# Nanobody design review: an HTH GntR-type protein from Terribacillus

The target is an HTH gntR-type domain-containing protein from Terribacillus, possibly represented here by a single domain. The site is mostly helical and rich in glutamate, lysine and arginine, with some nonpolar side chains among them.

Target sequence: MIEISIYKEVAEDIKRKIISGKYDPGQQLQSILSLAELYNVNKNTVQMALVNLREEELVITVRGKGNFVTDSIEKIELIKECEKRRRYEEFLRAMSKLGYNDKSIQAEIEVHLKRHG

Starting nanobody (VHH): QVQLQESGGGLVQPGGSLRLSCAASGRTLSSPLDGWFRQAPGKGREFVASIWEDGSGTDYTDSVKGRFTISRDNAKNTMYLQMNNLKPEDTATYYCARVDYDPDDPYPDYKLHWGQGTQVTVSS

Co-folded model of the target and the binder:
């Protein structure tokens, strides 16, 4: 268990909340201490995750006020489209390895969506 | 560092056409998604069109469907927006954008690059 991957998992979860809209554009994030408690990690891990998100320009630090979600709606939407494509391709690849073709994948999705309500 | 330069803006009459270009220079990672946004005075920036690097898909905002066509020439590292049947509401500063990321990375670091904008004015 190496801490390098833990901070990336924290950063990914925060990113997911940003692109899903659970965190609003421009919203203030919880404090570093609160995030450390929420994720059950040390403060250094949260700081590394926030550095990663700032390098991606998804989080902005305002001196004396804390960390905020970017207010760039256009950046959030573009990243969301990239994530959507990545997950879609991953799903199609996984289903193809199970022997499904495009027609049978479409049929399975339609059945699932009817039950998932 | 990726640098984006728009060109092709200008003044055009309603019903006219313009072709915008976005030339990219520099390269650090694969660039799987490019797009166009626009911003009219006093309004927020809105999505116009997007295209995947491999040409597999395009997307358009409803108000431009059937009138605008996005394309790319990967040999020239250039993206285009062909705008036909222009209307006064298309008046805006148009910005190109590029998202760089490594598609094989399970935790991708999305790098968003913006151009500086080109003005399109549609008036009689």
């Amino acid at each position: 268990m190496i801490e390098i991957s833990i901070y990336k998992e924290v950063a990914e979860d925060i990113k997911r909340k940003i692109i899903s809209g659970k965190y609003d554009p421009g919203q203030q994030l919880q404090s570093i201490l609160s995030l450390a408690e929420l994720y059950n990690v040390n403060k250094n891990t949260v700081q590394m995750a926030l550095v990663n998100l700032r390098e991606e320009e998804l989080v902005i630090t305002v001196r004396g006020k804390g960390n905020f979600v970017t207010d760039s709606i256009e950046k959030i939407e573009l990243i969301k489209e990239c994530e959507k494509r990545r997950r879609y391709e991953e799903f199609l690849r996984a289903m193809s390895k199970l022997g499904y073709n495009d027609k049978s994948i479409q049929a399975e999705i339609e059945v699932h969506l009817k039950r998932h309500g | 560092q990726v640098q984006l330069q728009e060109s092709g803006g200008g003044l055009v009459q309603p019903g006219g056409s313009l072709r915008l270009s976005c030339a990219a220079s520099g390269r650090t990672l694969s660039s799987p998604l490019d797009g166009w946004f626009r911003q009219a005075p006093g309004k927020g920036r809105e999505f116009v069109a997007s295209i995947w690097e491999d040409g597999s898909g395009t997307d358009y905002t409803d108000s431009v469907k059937g009138r605008f066509t996005i394309s790319r020439d990967n040999a020239k590292n250039t993206m285009y927006l062909q705008m036909n049947n222009l209307k006064p509401e298309d008046t805006a500063t148009y910005y190109c954008a590029r998202v760089d990321y490594d598609p094989d990375d399970p935790y991708p670091d999305y790098k968003l690059h913006w151009g500086q904008g080109t003005q399109v004015t549609v008036s009689s």

All structures and outcomes here are computed, not measured, and real binding may differ. Numbering is sequential along each chain and follows no antibody scheme. Each candidate is compared with the template, the best design up to that point, and every substitution is in the nanobody.

## Tyr107→Phe

The way I see it, Tyr107→Phe is a non-event for predicted binding. This CDR3 tyrosine rests against target Lys8 and Glu12, and phenylalanine does the same while also reaching Glu9. The hydroxyl seems dispensable in this setting. The template is unchanged.

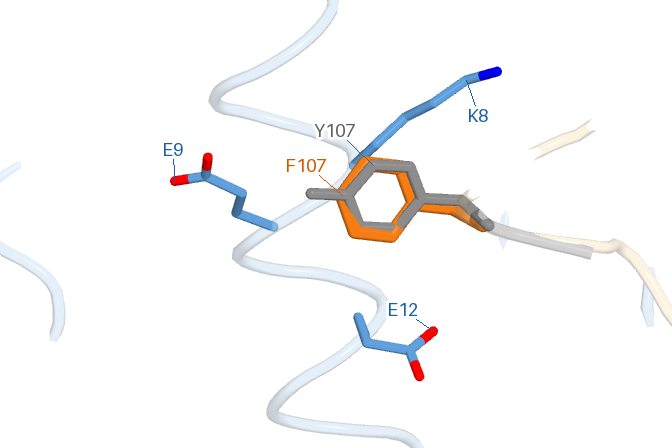
Tyr107→Phe beside target Lys8, Glu9 and Glu12, with the old side chain gray, the new one orange and target residues blue. The close-ups each come from a single predicted structure, whose polar contacts are dashed; a bond that most other predictions lack is treated as absent in the text.

## Tyr101→Asp + Tyr107→Gln + Asp109→Gly

In the Tyr101→Asp + Tyr107→Gln + Asp109→Gly variant, predicted binding is weaker than in the template. No reliable pose emerges. Glycine removes a negative charge near target Glu55 and Glu56, but CDR3 also gives up the rings covering target Cys82, Lys8 and Glu12, which may outweigh any relief.

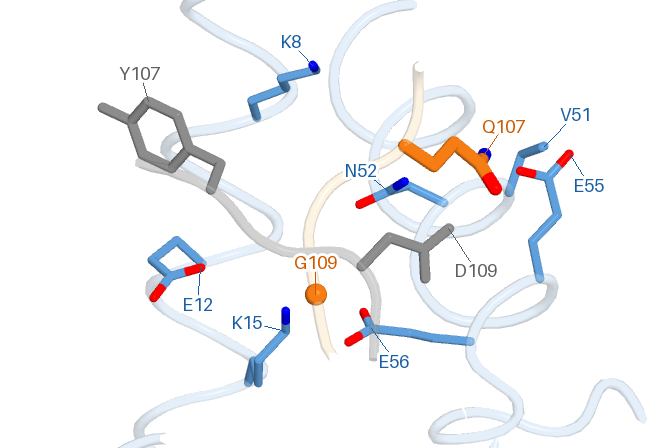
Tyr107→Gln and Asp109→Gly overlaid on the template's pose, near target Lys8, Glu12, Glu55 and Glu56.

## Asp54→Ile + Pro106→Tyr + Tyr107→Lys

Asp54→Ile + Pro106→Tyr + Tyr107→Lys weakens predicted affinity. Isoleucine cannot keep the CDR2 salt bridge to target Arg85, and lysine puts a positive charge where a ring met target Lys8. Pro106 only grazes target Arg86 in the template. With the new pose uncertain, the individual effects cannot be separated.

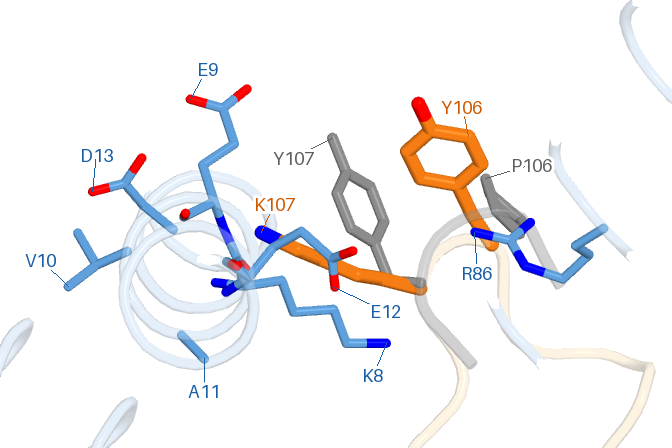
Tyr107→Lys and Pro106→Tyr overlaid on the template's pose, near target Lys8, Glu12 and Arg86.

## Val99→Ile + Tyr107→Phe + Tyr110→Asp

I read Val99→Ile + Tyr107→Phe + Tyr110→Asp as a loss for predicted binding, with no dependable pose. Phe107 is tolerated alone, so suspicion falls on the others. Val99 sits against target Leu78 and Cys82. Tyr110 lies against target Lys15, Ile79, Cys82 and Glu83 and hydrogen-bonds to Glu83 and Arg86, so a short acid probably fits poorly in its place.

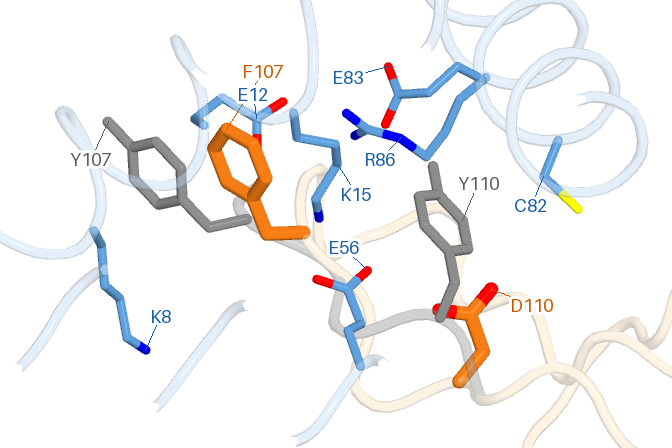
Tyr110→Asp and Tyr107→Phe overlaid on the template's pose, near target Lys8, Lys15, Glu83 and Arg86.

## Trp52→Asp + Tyr110→Ile + Leu112→Tyr

With Trp52→Asp + Tyr110→Ile + Leu112→Tyr, binding is expected to be weaker than the template's. In the template, CDR2's Trp52 covers target Glu81, Cys82 and Arg85, while CDR3's Leu112 meets Lys75 and Leu78. The variant cannot be placed confidently, perhaps because it loses the broad indole and Tyr110's hydrogen-bonding ring together.

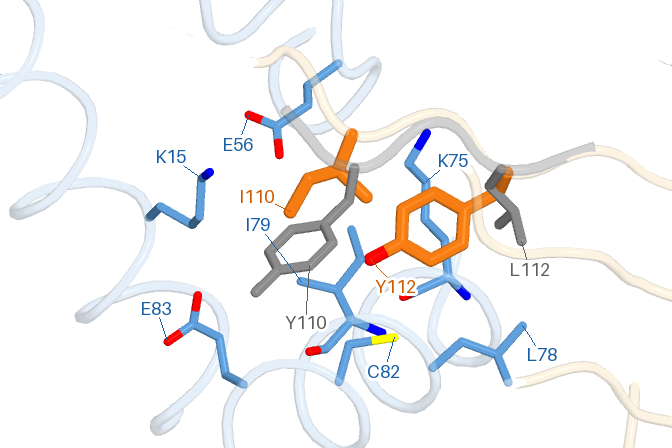
Tyr110→Ile and Leu112→Tyr overlaid on the template's pose, near target Lys75, Leu78, Ile79 and Glu83.

## Asp54→Trp + Pro108→Tyr

Asp54→Trp + Pro108→Tyr lowers predicted affinity and leaves the pose unresolved. Tryptophan forfeits the charge pairing with target Arg85. Pro108 lies against target Arg86 and bonds to Lys15 through its backbone, in a space that may be too tight for tyrosine.

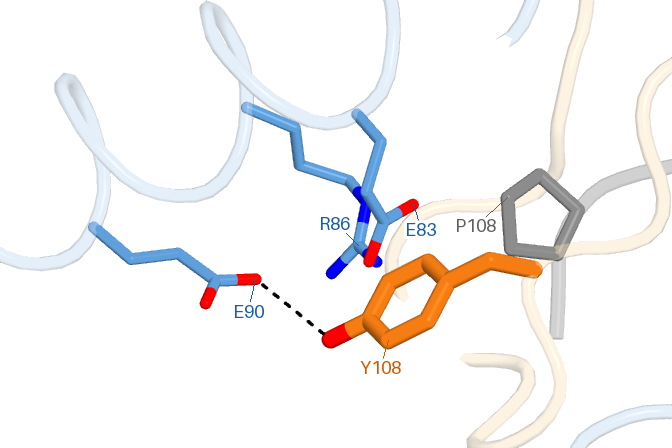
Pro108→Tyr with target Glu83, Arg86 and Glu90.

## Pro106→Tyr

As I see it, Pro106→Tyr alone is a gain for predicted binding. Where proline merely brushes target Arg86, tyrosine makes a backbone hydrogen bond to it and lays its ring against target Ile4. Binder Asp109 also gains a salt bridge to target Lys8, suggesting that CDR3 resettles. The earlier loss involving Tyr106 therefore probably comes from its companions. This candidate becomes the template.

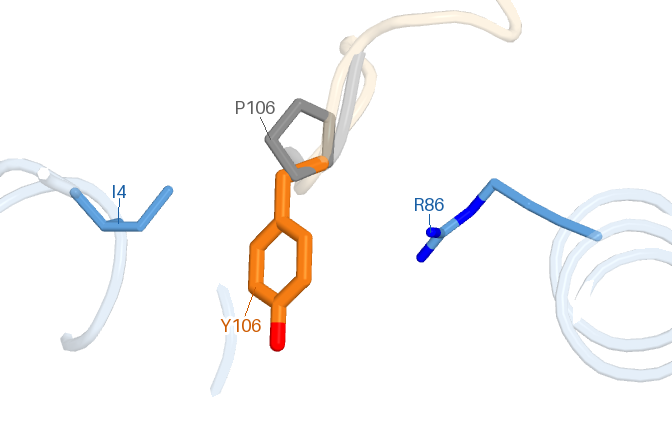
Pro106→Tyr with target Ile4 and Arg86.

## Pro103→Ala + Pro108→Ser + Asp109→His

In the Pro103→Ala + Pro108→Ser + Asp109→His variant, modelled binding is stronger than in the template. Ser108 keeps proline's contacts and adds hydrogen bonds to target Glu12 and Lys15. His109 gives up the salt bridge to target Lys8, but removes the like charge beside Glu56 and hydrogen-bonds to Glu55. Ala103 only skims target Arg93.

Nearby, Tyr106 shifts from target Ile4 to Ile2, and Tyr107 bonds to the backbone of target Ser5. Credit cannot be divided among the substitutions, and all three carry forward.

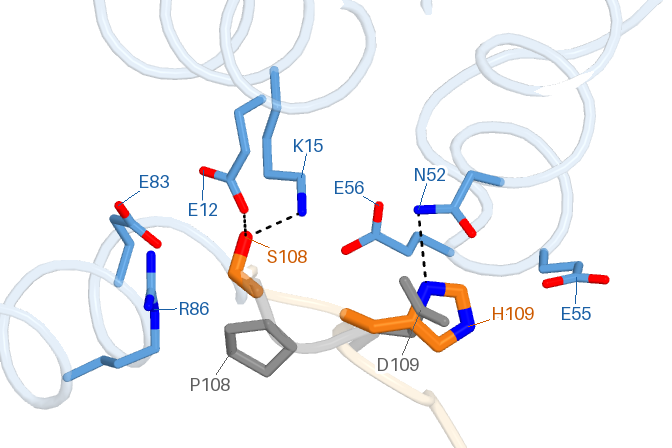
Pro108→Ser and Asp109→His with target Glu12, Lys15, Glu55 and Glu56.

## Leu33→Asn + Ala103→Glu + Tyr107→Ile

Leu33→Asn + Ala103→Glu + Tyr107→Ile sharply weakens predicted affinity, and no trustworthy pose remains. Asparagine makes CDR1's contact with target Leu78 and Cys82 polar, and isoleucine cannot reproduce Tyr107's hydrogen bonds to target Ser5 and Glu9. Either could matter more than the new acid at peripheral position 103.

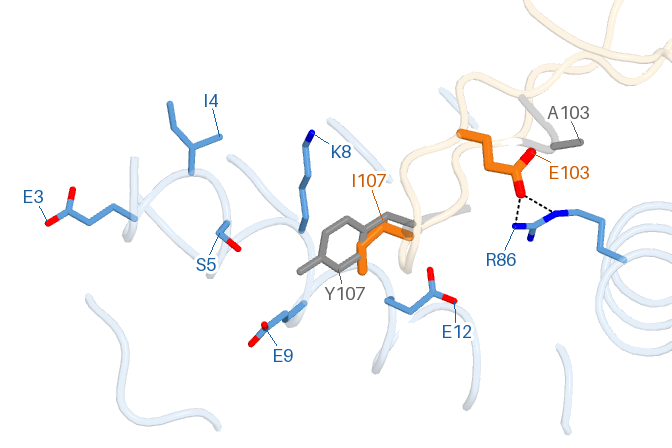
Tyr107→Ile and Ala103→Glu with target Ser5, Lys8, Glu9, Glu12 and Arg86.

## Tyr101→Asn + Tyr107→Gln + Tyr110→Leu

To my eye, Tyr101→Asn + Tyr107→Gln + Tyr110→Leu is a large loss for predicted binding. These CDR3 rings span the site from target Ser5 to Cys82 and Arg86. The smaller replacements probably cannot cover that surface, though without a settled pose the details are unknown.

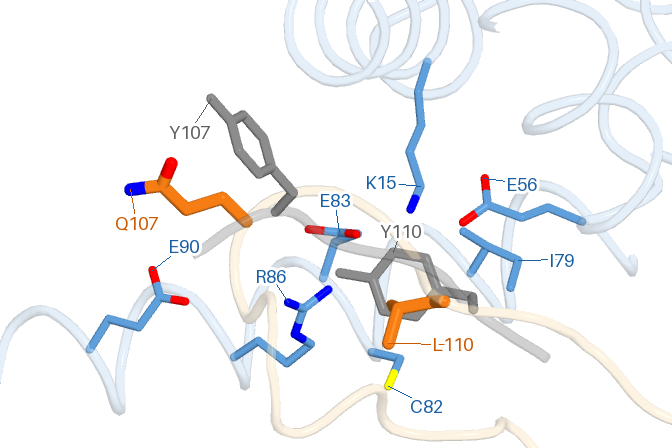
Tyr110→Leu and Tyr107→Gln, shown with target Lys15, Ile79, Cys82, Glu83 and Arg86.

## Pro32→Phe + Gly57→Glu

With Pro32→Phe + Gly57→Glu, predicted binding is stronger than the template's. CDR1 position 32 makes no steady contact before or after, and the new CDR2 glutamate only grazes target Arg85. Binder Glu53 gains a salt bridge to that arginine, while His109 loses its contact with target Asn52 and its bond to Glu55. Any benefit may be indirect. Both substitutions enter the template.

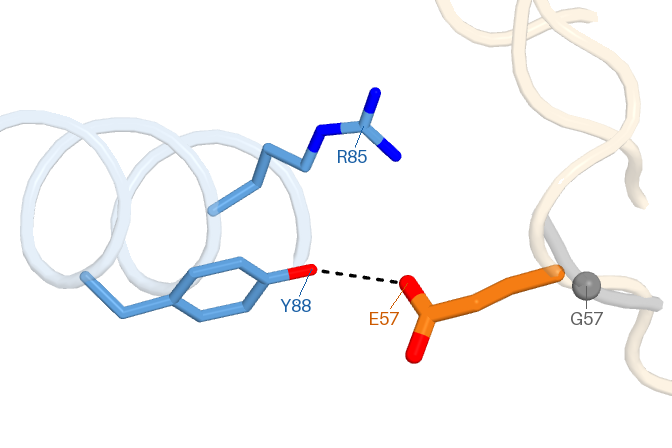
Gly57→Glu with target Arg85 and Tyr88.

## Asp34→Met + Glu53→Asp + Glu57→Gly

Asp34→Met + Glu53→Asp + Glu57→Gly improves predicted affinity. The contacts do not explain why: the shorter Asp53 loses the salt bridge to target Arg85, neither Met34 nor the restored Gly57 touches the target steadily, and framework Trp114 leaves target Lys75. This is the new template.

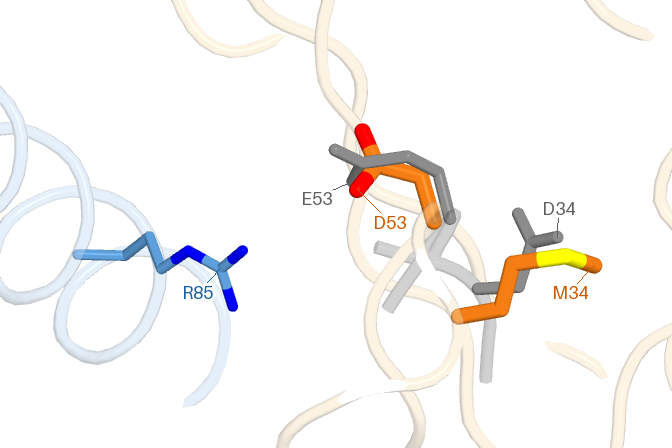
Glu53→Asp and Asp34→Met with target Arg85.

## Val99→Ser + Tyr106→Val + Leu112→Phe

I take Val99→Ser + Tyr106→Val + Leu112→Phe to be a major loss for predicted binding. Serine brings a hydroxyl to the nonpolar patch at target Leu78 and Cys82, valine removes the ring that reaches Ile2, and phenylalanine adds bulk beside Lys75. The pose is indeterminate, so each is only a possible cause.

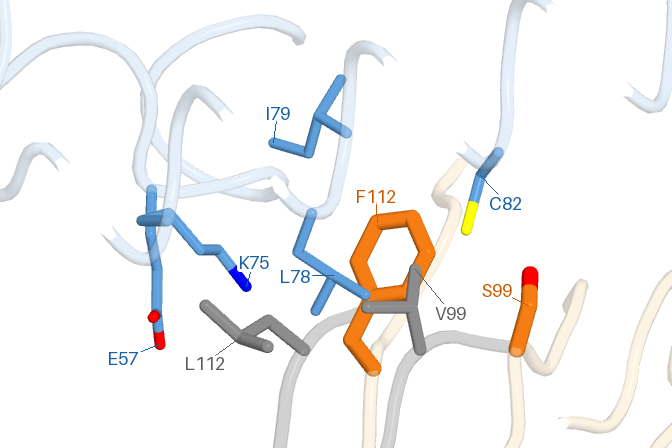
Leu112→Phe and Val99→Ser with target Lys75, Leu78, Ile79 and Cys82.

## Asp54→Arg + Tyr101→Met + His109→Phe

In the Asp54→Arg + Tyr101→Met + His109→Phe variant, computed binding is far weaker than in the template. Arg54 loses the salt bridge to target Arg85, as expected for like charges. Met101 leaves target Cys82 and hardly reaches Arg86, and Phe109 keeps Asn52 and Glu56 but loses Glu55. Tyr106 and Tyr107 also let go of target Ile2 and Ser5, so the disruption extends along CDR3.

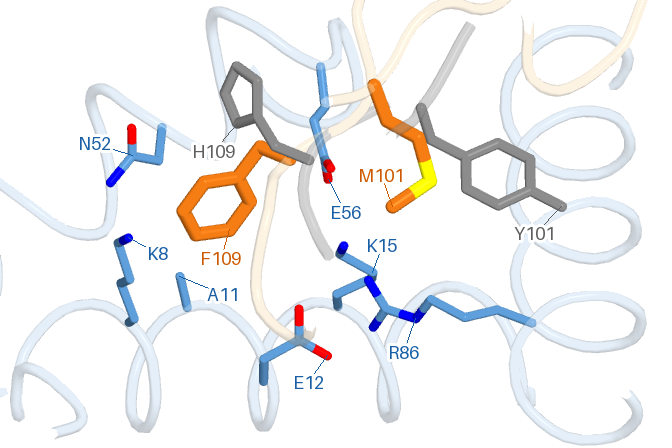
His109→Phe and Tyr101→Met with target Asn52, Glu56 and Arg86.

## Tyr101→Ile

Tyr101→Ile greatly weakens predicted affinity. Tyrosine lies against target Cys82 and Arg86, whereas isoleucine only brushes Arg86. Tyr107 loses its bond to target Ser5, and Tyr110 loses its hold on Lys15 and the Glu83 backbone. New contacts from binder Phe32, Asp104 and Asp105, including the last one's salt bridge to target Arg93, do not compensate. This single substitution suggests that the ring helps position the rest of CDR3.

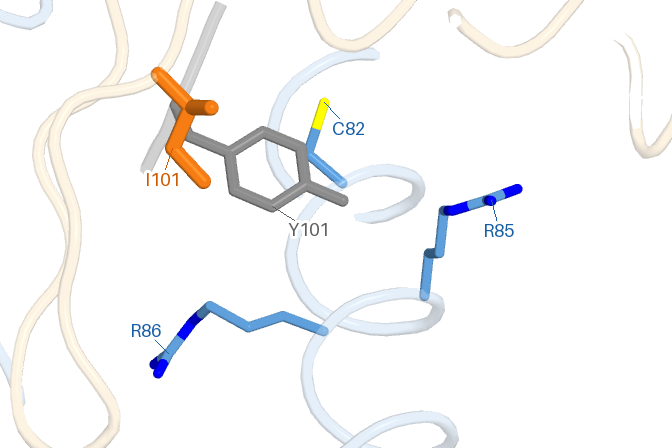
Tyr101→Ile with target Cys82, Arg85 and Arg86.

## Tyr106→Pro + His109→Asp

In my view, Tyr106→Pro + His109→Asp, which restores two starting residues, is a large loss for predicted binding. Proline keeps the backbone bond to target Arg86 but misses Ile2. Aspartate regains the salt bridge to target Lys8, yet again crowds Glu55 and Glu56 with like charge. Tyr107 also loses its bonds to target Ser5 and Glu9. Lost packing and repulsion may both contribute.

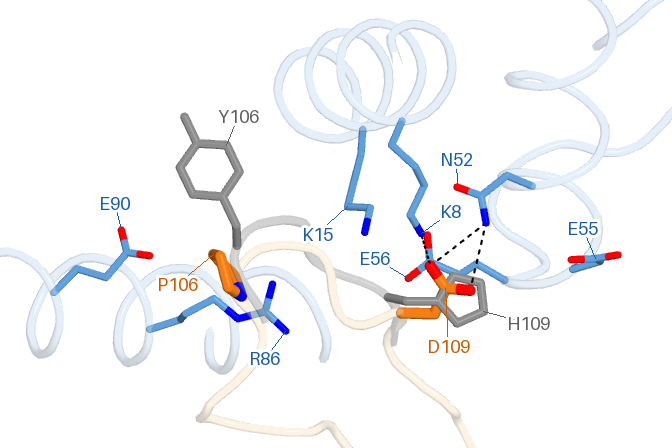
His109→Asp and Tyr106→Pro with target Lys8, Glu55, Glu56 and Arg86.

## Ser56→Asp

With Ser56→Asp, predicted binding is about as strong as the template's. The CDR2 serine's hydrogen bond to target Arg85 disappears, and aspartate makes no steady contact in its place. That bond appears expendable, perhaps because Asp54 already pairs with the arginine. The template keeps Ser56.

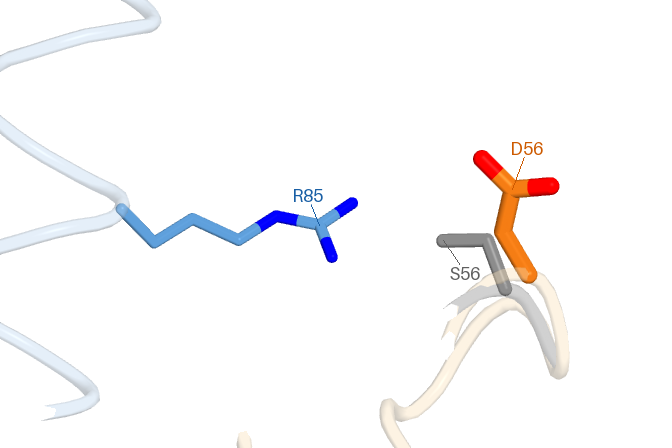
Ser56→Asp with target Arg85.

## The resulting design

The best design carries Pro32→Phe + Asp34→Met + Glu53→Asp + Pro103→Ala + Pro106→Tyr + Pro108→Ser + Asp109→His. It is predicted to bind far better than the starting nanobody, with a confidently modelled interface.

Final sequence: QVQLQESGGGLVQPGGSLRLSCAASGRTLSSFLMGWFRQAPGKGREFVASIWDDGSGTDYTDSVKGRFTISRDNAKNTMYLQMNNLKPEDTATYYCARVDYDADDYYSHYKLHWGQGTQVTVSS

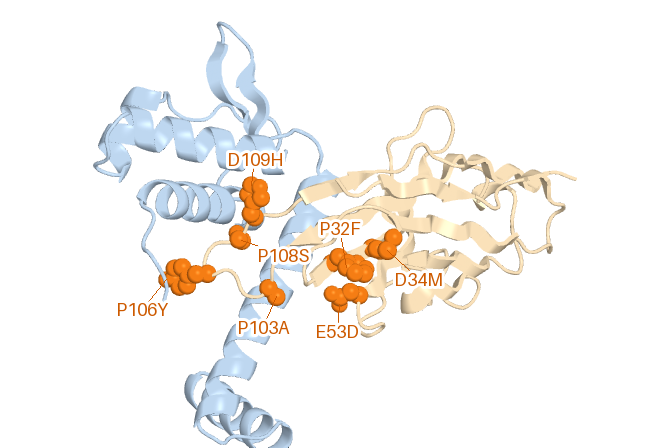
The final complex, with the target pale blue, the binder pale orange and side chains that differ from the start as orange spheres.

## What this target wants

The predictions favor an aromatic CDR3. Single substitutions support Tyr101 against target Cys82 and Arg86, and Tyr106 reaching the target's N-terminal isoleucines. Position 107 appears to want a ring along target Lys8, Glu9 and Glu12, though phenylalanine is tested only before the tyrosine's bond to Ser5 appears. Tyr110 combines packing with hydrogen bonds to target Glu83 and Arg86, and every combination replacing it fares worse.

On evidence from combined substitutions, the predictions also favor a small polar residue at 108, facing target Glu12 and Lys15, and histidine at 109, beside Glu55 and Glu56. Binder Leu33, Phe37, Trp52, Val99, Leu112 and Trp114 supply nonpolar cover along the target helix from Glu74 to Arg85. Asp54 pairs with Arg85, and further acids nearby bring no clear benefit.

The changes to avoid, by these predictions, are stripping CDR3 of its rings, returning an acid to 109, removing the acid at 54, and placing polar side chains against target Leu78 and Cys82.